Refining a minibinder against a glutathione-specific gamma-glutamylcyclotransferase

The binder covers an exposed strand edge, with its neighbouring loops and helix, on a glutathione-specific gamma-glutamylcyclotransferase from a Gammaproteobacteria bacterium. This surface mixes free backbone groups, aromatic rings and basic side chains. All structures and outcomes here come from computational prediction, not measurement.

Target sequence: MSEIWVFGYGSIMWNPGFRYKKKETCFIKGWERRFWQESSDHRGTSSKPGRVATIIRKKNSRCWGIAYSVAKSDEKETFQRLDGRERNGYERTETIATSSLGYSFECVTYVAGPNNRYYSEEDSVHSIARQTARARGPSGANREYIMLIIRELRRLGVYERHTEAIWKNLKDRTES

Starting binder, 67 residues: MNVSFGFNVSIDFGEDGDDDPEITVMVPPLKTKEQKKAAIAFLKAFLKELDEDEKEFVLSKIKELEA

Predicted structure:
């Protein structure tokens, strides 16, 4: 009897929204967190879209997050919830997670790729910080989303330089 | 560095040539003053390798151990 693992690198880290048996601090190798998915429905609006996390393929990189084990009996409900939550260009992707304790396991995650209309590649920390400072949606301010990612990563023992640079530029900005 | 004997305390700086490496500090739950003191000394030895924001992060982990 096998269980499945769901890997979260964004809001799943603090709000999985499904039943799970255990969770593991881990990373997925060959991936990098980027705030290249525009949000017009949670952390922004159509006229002032926010930015939320996706992951991109990047050789020699790793993306830290949390994997949750899900009982086989909960699998259908879990993926129904995740598919409904991860709309707007996110697709299920299988990969390998490595625990902070050193062992590896197969997991499922959701990736918003370049073929979706909400994908907005942006390498400038300053530009991302400016956009997120101005955006607010039904789930709250986009800056709160960034702060929560920072909080979770730091709690896991991770200082992610790119994300920290965004937060540093963002936290002192006014919303308007 | 990764040390494994009941408790695993590590700090990892990423590799040269990474565009945007992360720093990780992994400290298991520690129960005795001696374990905490050893972990604090270990983490302090790396502070000179860090910029000010990275120092703040590692110092916050040291502060958790001191509480």
């Amino acid at each position: 009897m096998s269980e499945i693992w769901v890997f979260g690198y964004g809001s799943i880290m603090w709000n999985p929204g499904f039943r799970y048996k255990k969770k593991e601090t881990c990373f997925i190798k060959g991936w990098e967190r980027r705030f290249w998915q525009e949000s017009s429905d949670h952390r922004g609006t159509s006229s002032k879209p926010g930015r939320v996390a996706t992951i991109i393929r990047k050789k020699n990189s790793r993306c830290w997050g949390i994997a949750y084990s899900v009982a086989k009996s909960d699998e259908k409900e879990t993926f129904q919830r995740l598919d409904g939550r991860e709309r707007n260009g996110y697709e299920r992707t299988e990969t390998i997670a490595t625990s902070s304790l050193g062992y590896s396991f197969e997991c499922v995650t959701y990736v918003a790729g370049p073929n979706n209309r909400y994908y907005s590649e942006e390498d400038s920390v300053h530009s991302i910080a400016r956009q997120t400072a101005r955006a607010r949606g039904p789930s709250g301010a986009n800056r709160e989303y960034i702060m929560l990612i920072i909080r979770e990563l730091r709690r896991l023992g991770v200082y992610e330089r790119h994300t920290e640079a965004i937060w540093k530029n963002l936290k002192d900005r006014t919303e308007s | 560095m990764n040390v494994s004997f009941g408790f695993n305390v590590s700090i990892d700086f990423g590799e040269d040539g990474d565009d945007d490496p992360e720093i990780t500090v992994m400290v298991p739950p520690l129960k005795t003053k001696e374990q905490k003191k050893a972990a604090i000394a270990f983490l302090k030895a790396f502070l000179k390798e860090l910029d000010e924001d990275e120092k703040e992060f590692v110092l916050s982990k040291i502060k958790e151990l001191e509480a």

At the outset, binder Ile23 and Val25 pair backbone to backbone with target Tyr159 and Gly157, while the binder's second helix lies alongside. Each design is compared with its parent, the best design so far, and every change is in the binder.

The first design makes E54Q, F57H and K61N in that helix. Glu54 meets target Tyr159 and forms a salt bridge with Arg161, Phe57 rests against Arg154 and Gly157 through Tyr159, and Lys61 hydrogen bonds to the Arg154 backbone. Modelled with the target, this variant seems a far weaker binder. It has no reliable placement. Losing a charge pair and a nonpolar ring together may loosen the helix's hold, and the parent stays.

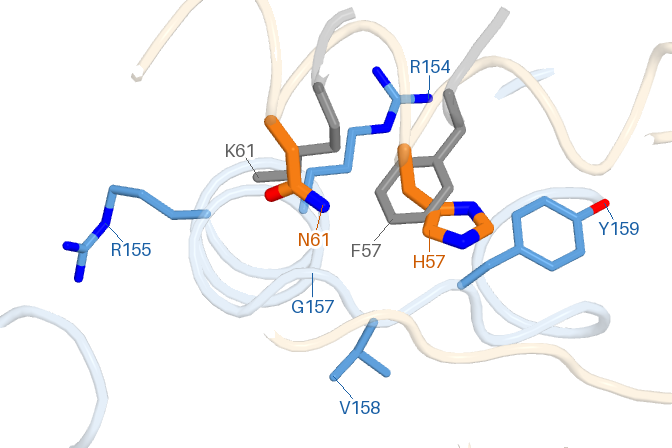
F57H and K61N beside target Arg154 and Gly157 through Tyr159, with old side chains gray, new ones orange and target residues blue. The close-ups each come from a single predicted structure, whose polar contacts are dashed; the description keeps to bonds found in a majority of the models.

Next comes N2L, in the first strand, where Asn2 has no consistent contact with the target. The short version: likely better binding. Leu2 has no consistent contact either, so the interface offers no explanation, though leucine suits strands better than asparagine. This design becomes the parent.

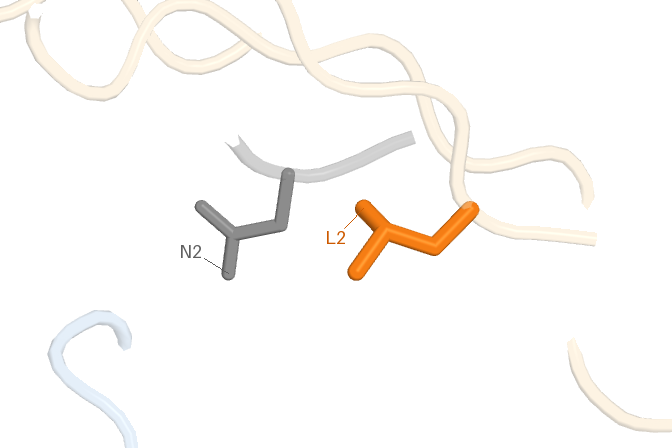
N2L, with the old binder laid onto the new pose and no target residue close enough to draw.

D20S and P21L alter the loop before the pairing strand. Asp20 grazes target Arg161 and His162, and Pro21 has a backbone hydrogen bond with Arg161. With both in place, the target is predicted to be engaged about as well as by the parent. Leu21 lies against Arg161 and pairs with its backbone, but the binder shifts and its Asp12 loses a salt bridge to target Arg62. Gains and losses may cancel, and neither change is kept.

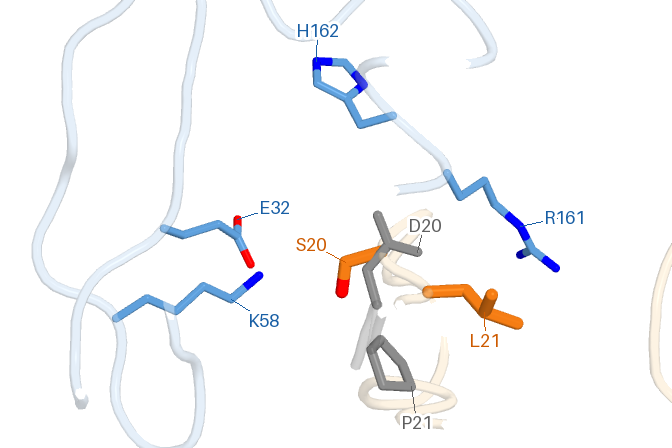
P21L and D20S with target Glu32, Lys58, Arg161 and His162.

Another design pairs D20S with F7P, at a loop position with no lasting target contact. Under these changes, computed binding is better. Pro7 makes no lasting contact either, but Ser20 settles against target Glu32, and binder Asp12 and Pro21 make new backbone hydrogen bonds with Arg161. Serine may suit an acidic neighbour better than aspartate, and proline may stiffen its loop. The credit cannot be divided, and both go forward.

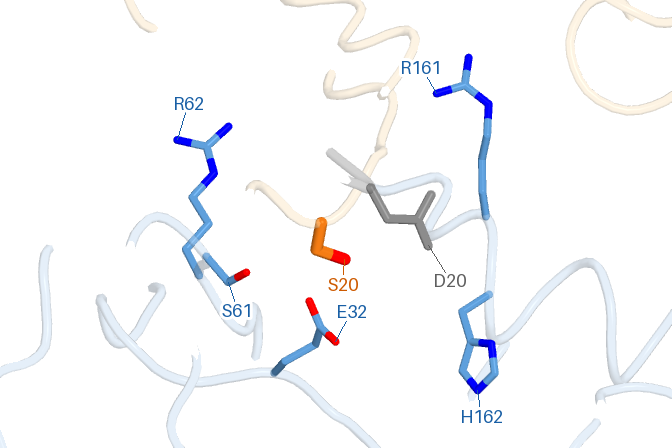
D20S with target Glu32, Arg62, Arg161 and His162.

F13I, S20A and F57W replace a ring that brushes target Arg161, the serine against Glu32 and the helix ring over Tyr159. They are expected to weaken the complex greatly. Trp57 still covers Gly157 through Tyr159, but the binder moves, Ala20 leaves Glu32, and the newly gained bonds to Arg161 vanish. The larger ring may force that movement, though it is not tested alone. The parent stands.

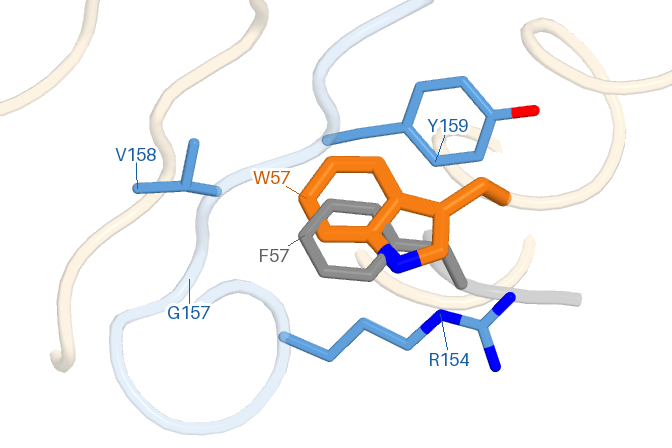
F57W with target Arg154 and Gly157 through Tyr159.

S4E and E22Q relocate a negative charge. Ser4 has no regular target contact, while Glu22 forms a salt bridge with target Arg62 and hydrogen bonds to Trp64, close to the like-charged Glu160. With these installed, the binder is predicted to prove far inferior. Glu4 now pairs with Arg62, Gln22 turns up beside Glu32, Glu160 and His162, and binder Ile23 loses its side-chain contact with Tyr159. The new charge may draw the strands out of position. The pair is dropped.

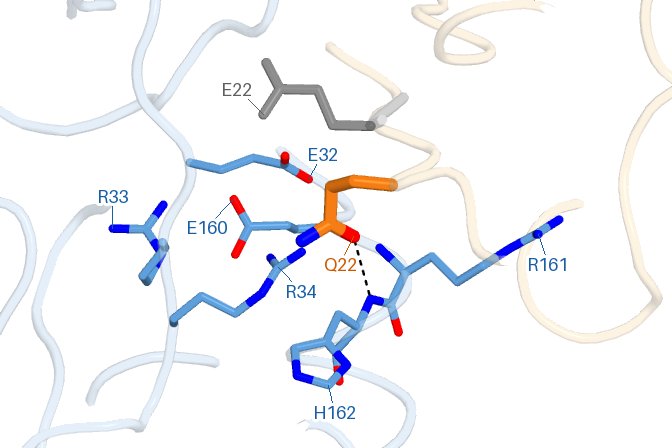
E22Q near target Glu32, Glu160, Arg161 and His162, with the old binder laid onto the new pose.

S4E is then made alone, at the same noncontacting serine. In the modelled complex, this variant appears to bind much more weakly. Glu4 finds no steady partner, and binder Met26 slips from target Ser100 and Gly157. The contacts give no clear cause, but S4E alone could account for the previous loss, leaving E22Q undecided. The parent is unchanged.

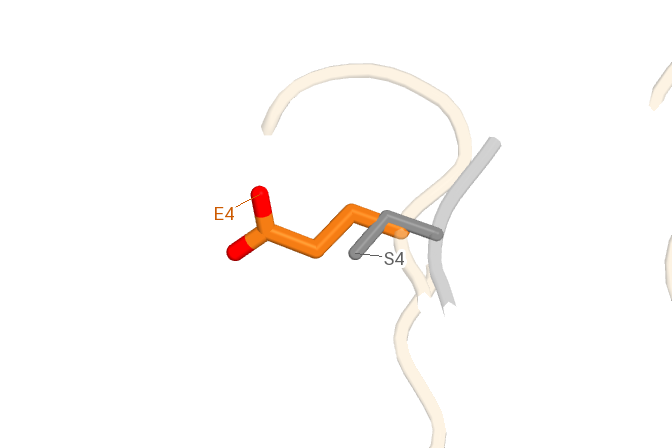
S4E, with no target residue close enough to draw.

D12Y, F13M and E22F replace two residues that meet target Arg161, along with the glutamate bonded to Arg62 and Trp64. In short, binding is likely much worse. Tyr12 only skims Arg62, and Met13 has no steady contact. Phe22 lies against Arg62 and Trp64, but its ring cannot reproduce the polar bonds, which may be part of the cost. None is retained.

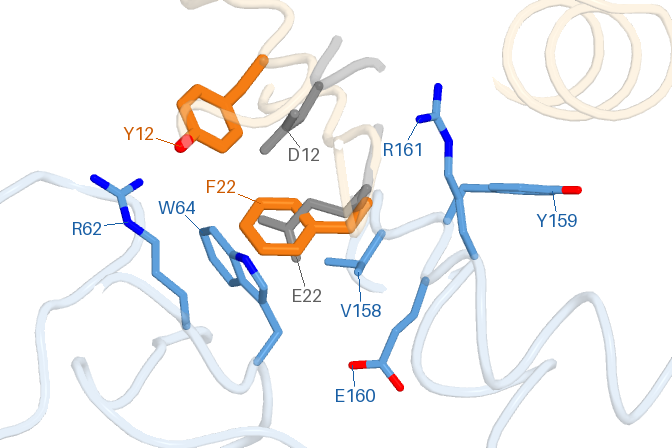
E22F and D12Y with target Arg62, Trp64 and Val158 through Arg161.

N8G, M26L and K61Q come next. Asn8 grazes target Ser100, Met26 spans Trp64, Ser100, Leu156 and Gly157, and Lys61 bonds to the Arg154 backbone. With these in place, modelled engagement is far poorer than the parent's. Gln61 preserves its bond, but Gly8 loses touch and Leu26 keeps only Ser100. Branched leucine may lack methionine's flexible reach. The parent remains.

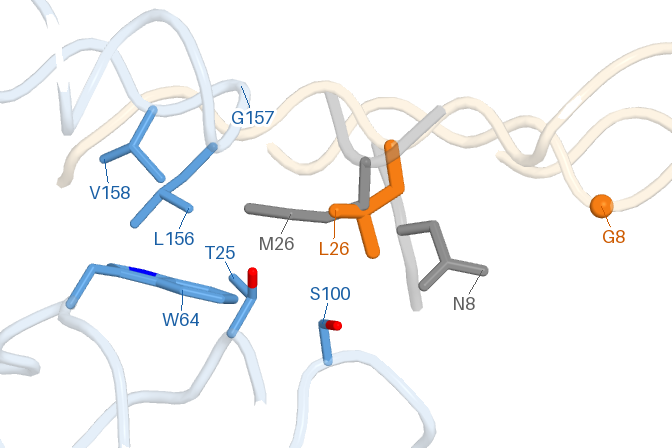
M26L and N8G with target Thr25, Trp64, Ser100, Leu156 and Gly157.

P21L and E22Q return together with P29E. Pro21 sits against target Arg161, Glu22 bonds to Arg62 and Trp64, and Pro29 leans on Leu101. Under this combination, predicted binding improves. Leu21 keeps the Arg161 contacts, while Gln22 hydrogen bonds to Trp64 and the Arg62 backbone. Glu29 makes only light contact, and binder Asp18 gains a salt bridge with target Lys58. Glutamine plausibly helps by keeping polar bonds without repelling Glu160, although no change is isolated. All three enter the parent.

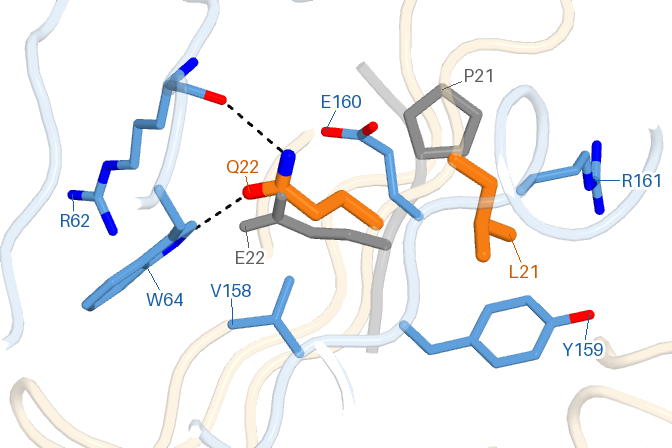
E22Q and P21L with target Arg62, Trp64 and Val158 through Arg161.

S20Q, I23F and K61R enlarge three side chains. Ser20 now just reaches target Glu32, Ile23 pairs with and rests against Tyr159, and Lys61 skims Arg154 and Gly157. These changes are expected to weaken the complex considerably. Gln20 meets Glu32 more closely and the others keep their partners, so the contacts do not explain the loss. The design is set aside.

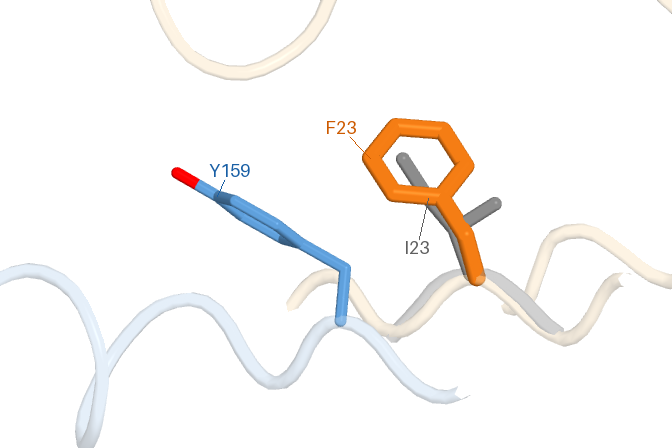
I23F with target Tyr159.

D19N, Q22G and F57M alter a light contact with target Arg161, the bonds to Arg62 and Trp64, and the cover over Gly157 through Tyr159. With them installed, the model suggests a far inferior binder. Asn19 brushes His162, Gly22 loses both hydrogen bonds, and Met57 reaches only Tyr159. Thinning both the strand and helix contacts probably matters, and the parent is kept.

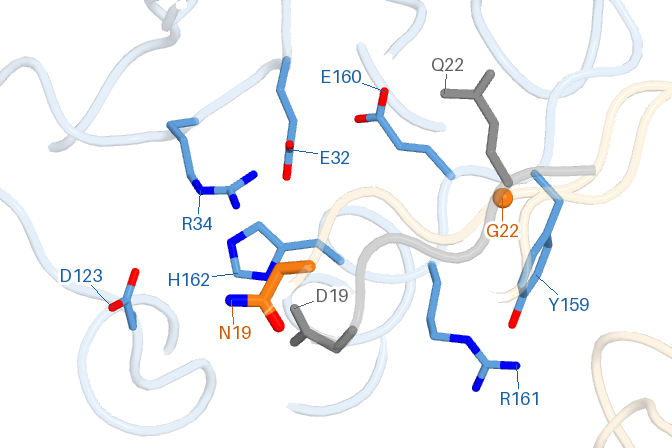
Q22G and D19N with nearby target residues, including Glu32 and Tyr159 through His162.

L2W, Q22F and F57L replace a leucine that now grazes target Arg62, the glutamine bonded to Arg62 and Trp64, and the ring over Tyr159. The modelled variant is seemingly a much weaker binder. No trustworthy arrangement emerges, so its contacts cannot be read. The loss of the polar side chain and the helix ring may both contribute. These changes go no further.

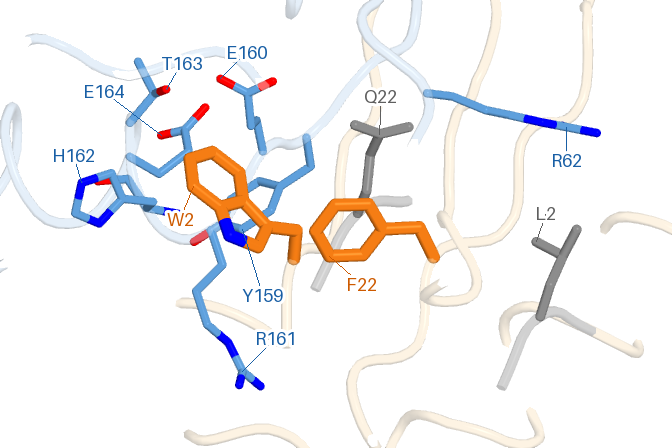
Q22F and L2W near target Arg62 and Tyr159 through Glu164, with the variant laid onto the earlier design's pose.

L21W changes only the leucine that lies against target Arg161 and pairs with its backbone. The brief answer is probably much worse binding. Trp21 keeps both interactions, and binder Ser20 even gains a hydrogen bond to target Glu32. The contacts leave this unexplained, though tryptophan may be too bulky where proline and leucine fit. Leucine stays.

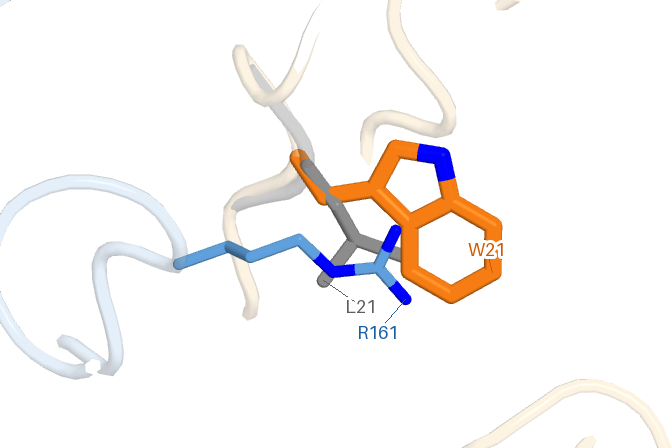
L21W with target Arg161.

S10Q, D19T and V25Y replace residues that lightly touch target Arg62 and Arg161, and the valine paired with Gly157. With these in place, the target is predicted to be engaged far less well than by the parent. Gln10 bonds to Arg62, Thr19 stays in light contact, and Tyr25 keeps the pairing. However, binder Asp18 loses its bridge to target Lys58 and Phe57 leaves Val158, which may outweigh the new bonds. The parent is retained.

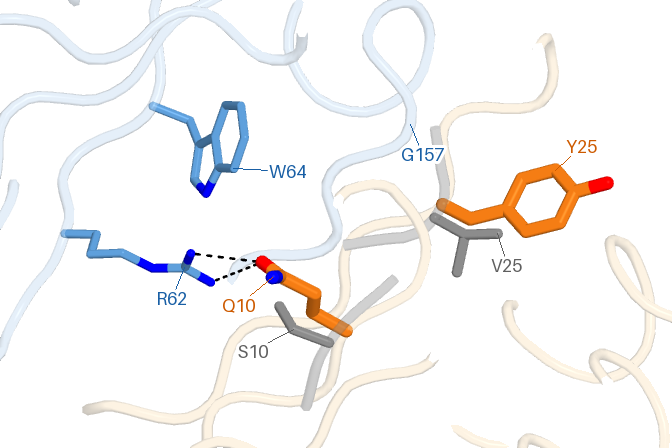
V25Y and S10Q with target Arg62, Trp64 and Gly157.

The best design overall carries N2L, F7P, D20S, P21L, E22Q and P29E. It has a confidently modelled interface and is predicted to bind far better than the starting binder.

Final binder: MLVSFGPNVSIDFGEDGDDSLQITVMVPELKTKEQKKAAIAFLKAFLKELDEDEKEFVLSKIKELEA

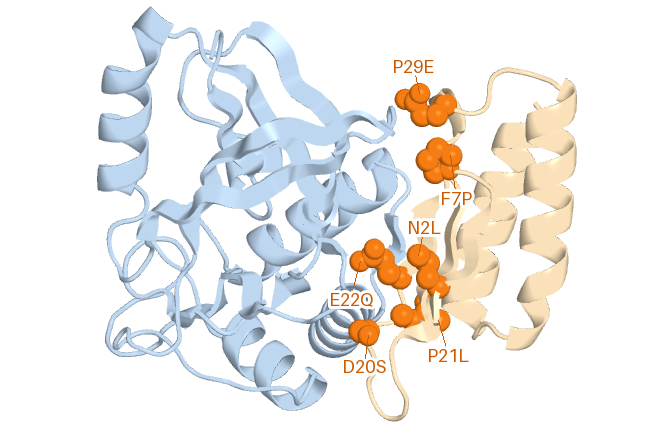
The whole final complex, with the target pale blue, the binder pale orange and side chains that differ from the start as orange spheres.

The predictions favor a binder that pairs with the target's strand edge through Leu21, Ile23 and Val25, opposite Arg161, Tyr159 and Gly157, using moderately sized nonpolar side chains. Around target Trp64, they favor a neutral hydrogen-bonding glutamine at binder position 22, with Thr24 and a flexible Met26 alongside. Binder Phe57 supplies a flat ring over Gly157 through Tyr159, and acidic Asp18, Asp53 and Glu54 meet target Lys58, Lys168 and Arg161, respectively.

The clearest things to avoid are glutamate at binder position 4 and tryptophan at 21, each predicted to weaken binding greatly on its own. Replacing Phe57, putting glycine or phenylalanine at 22, and adding rings at 23 or 25 also look unfavorable, though that evidence comes only from combined changes.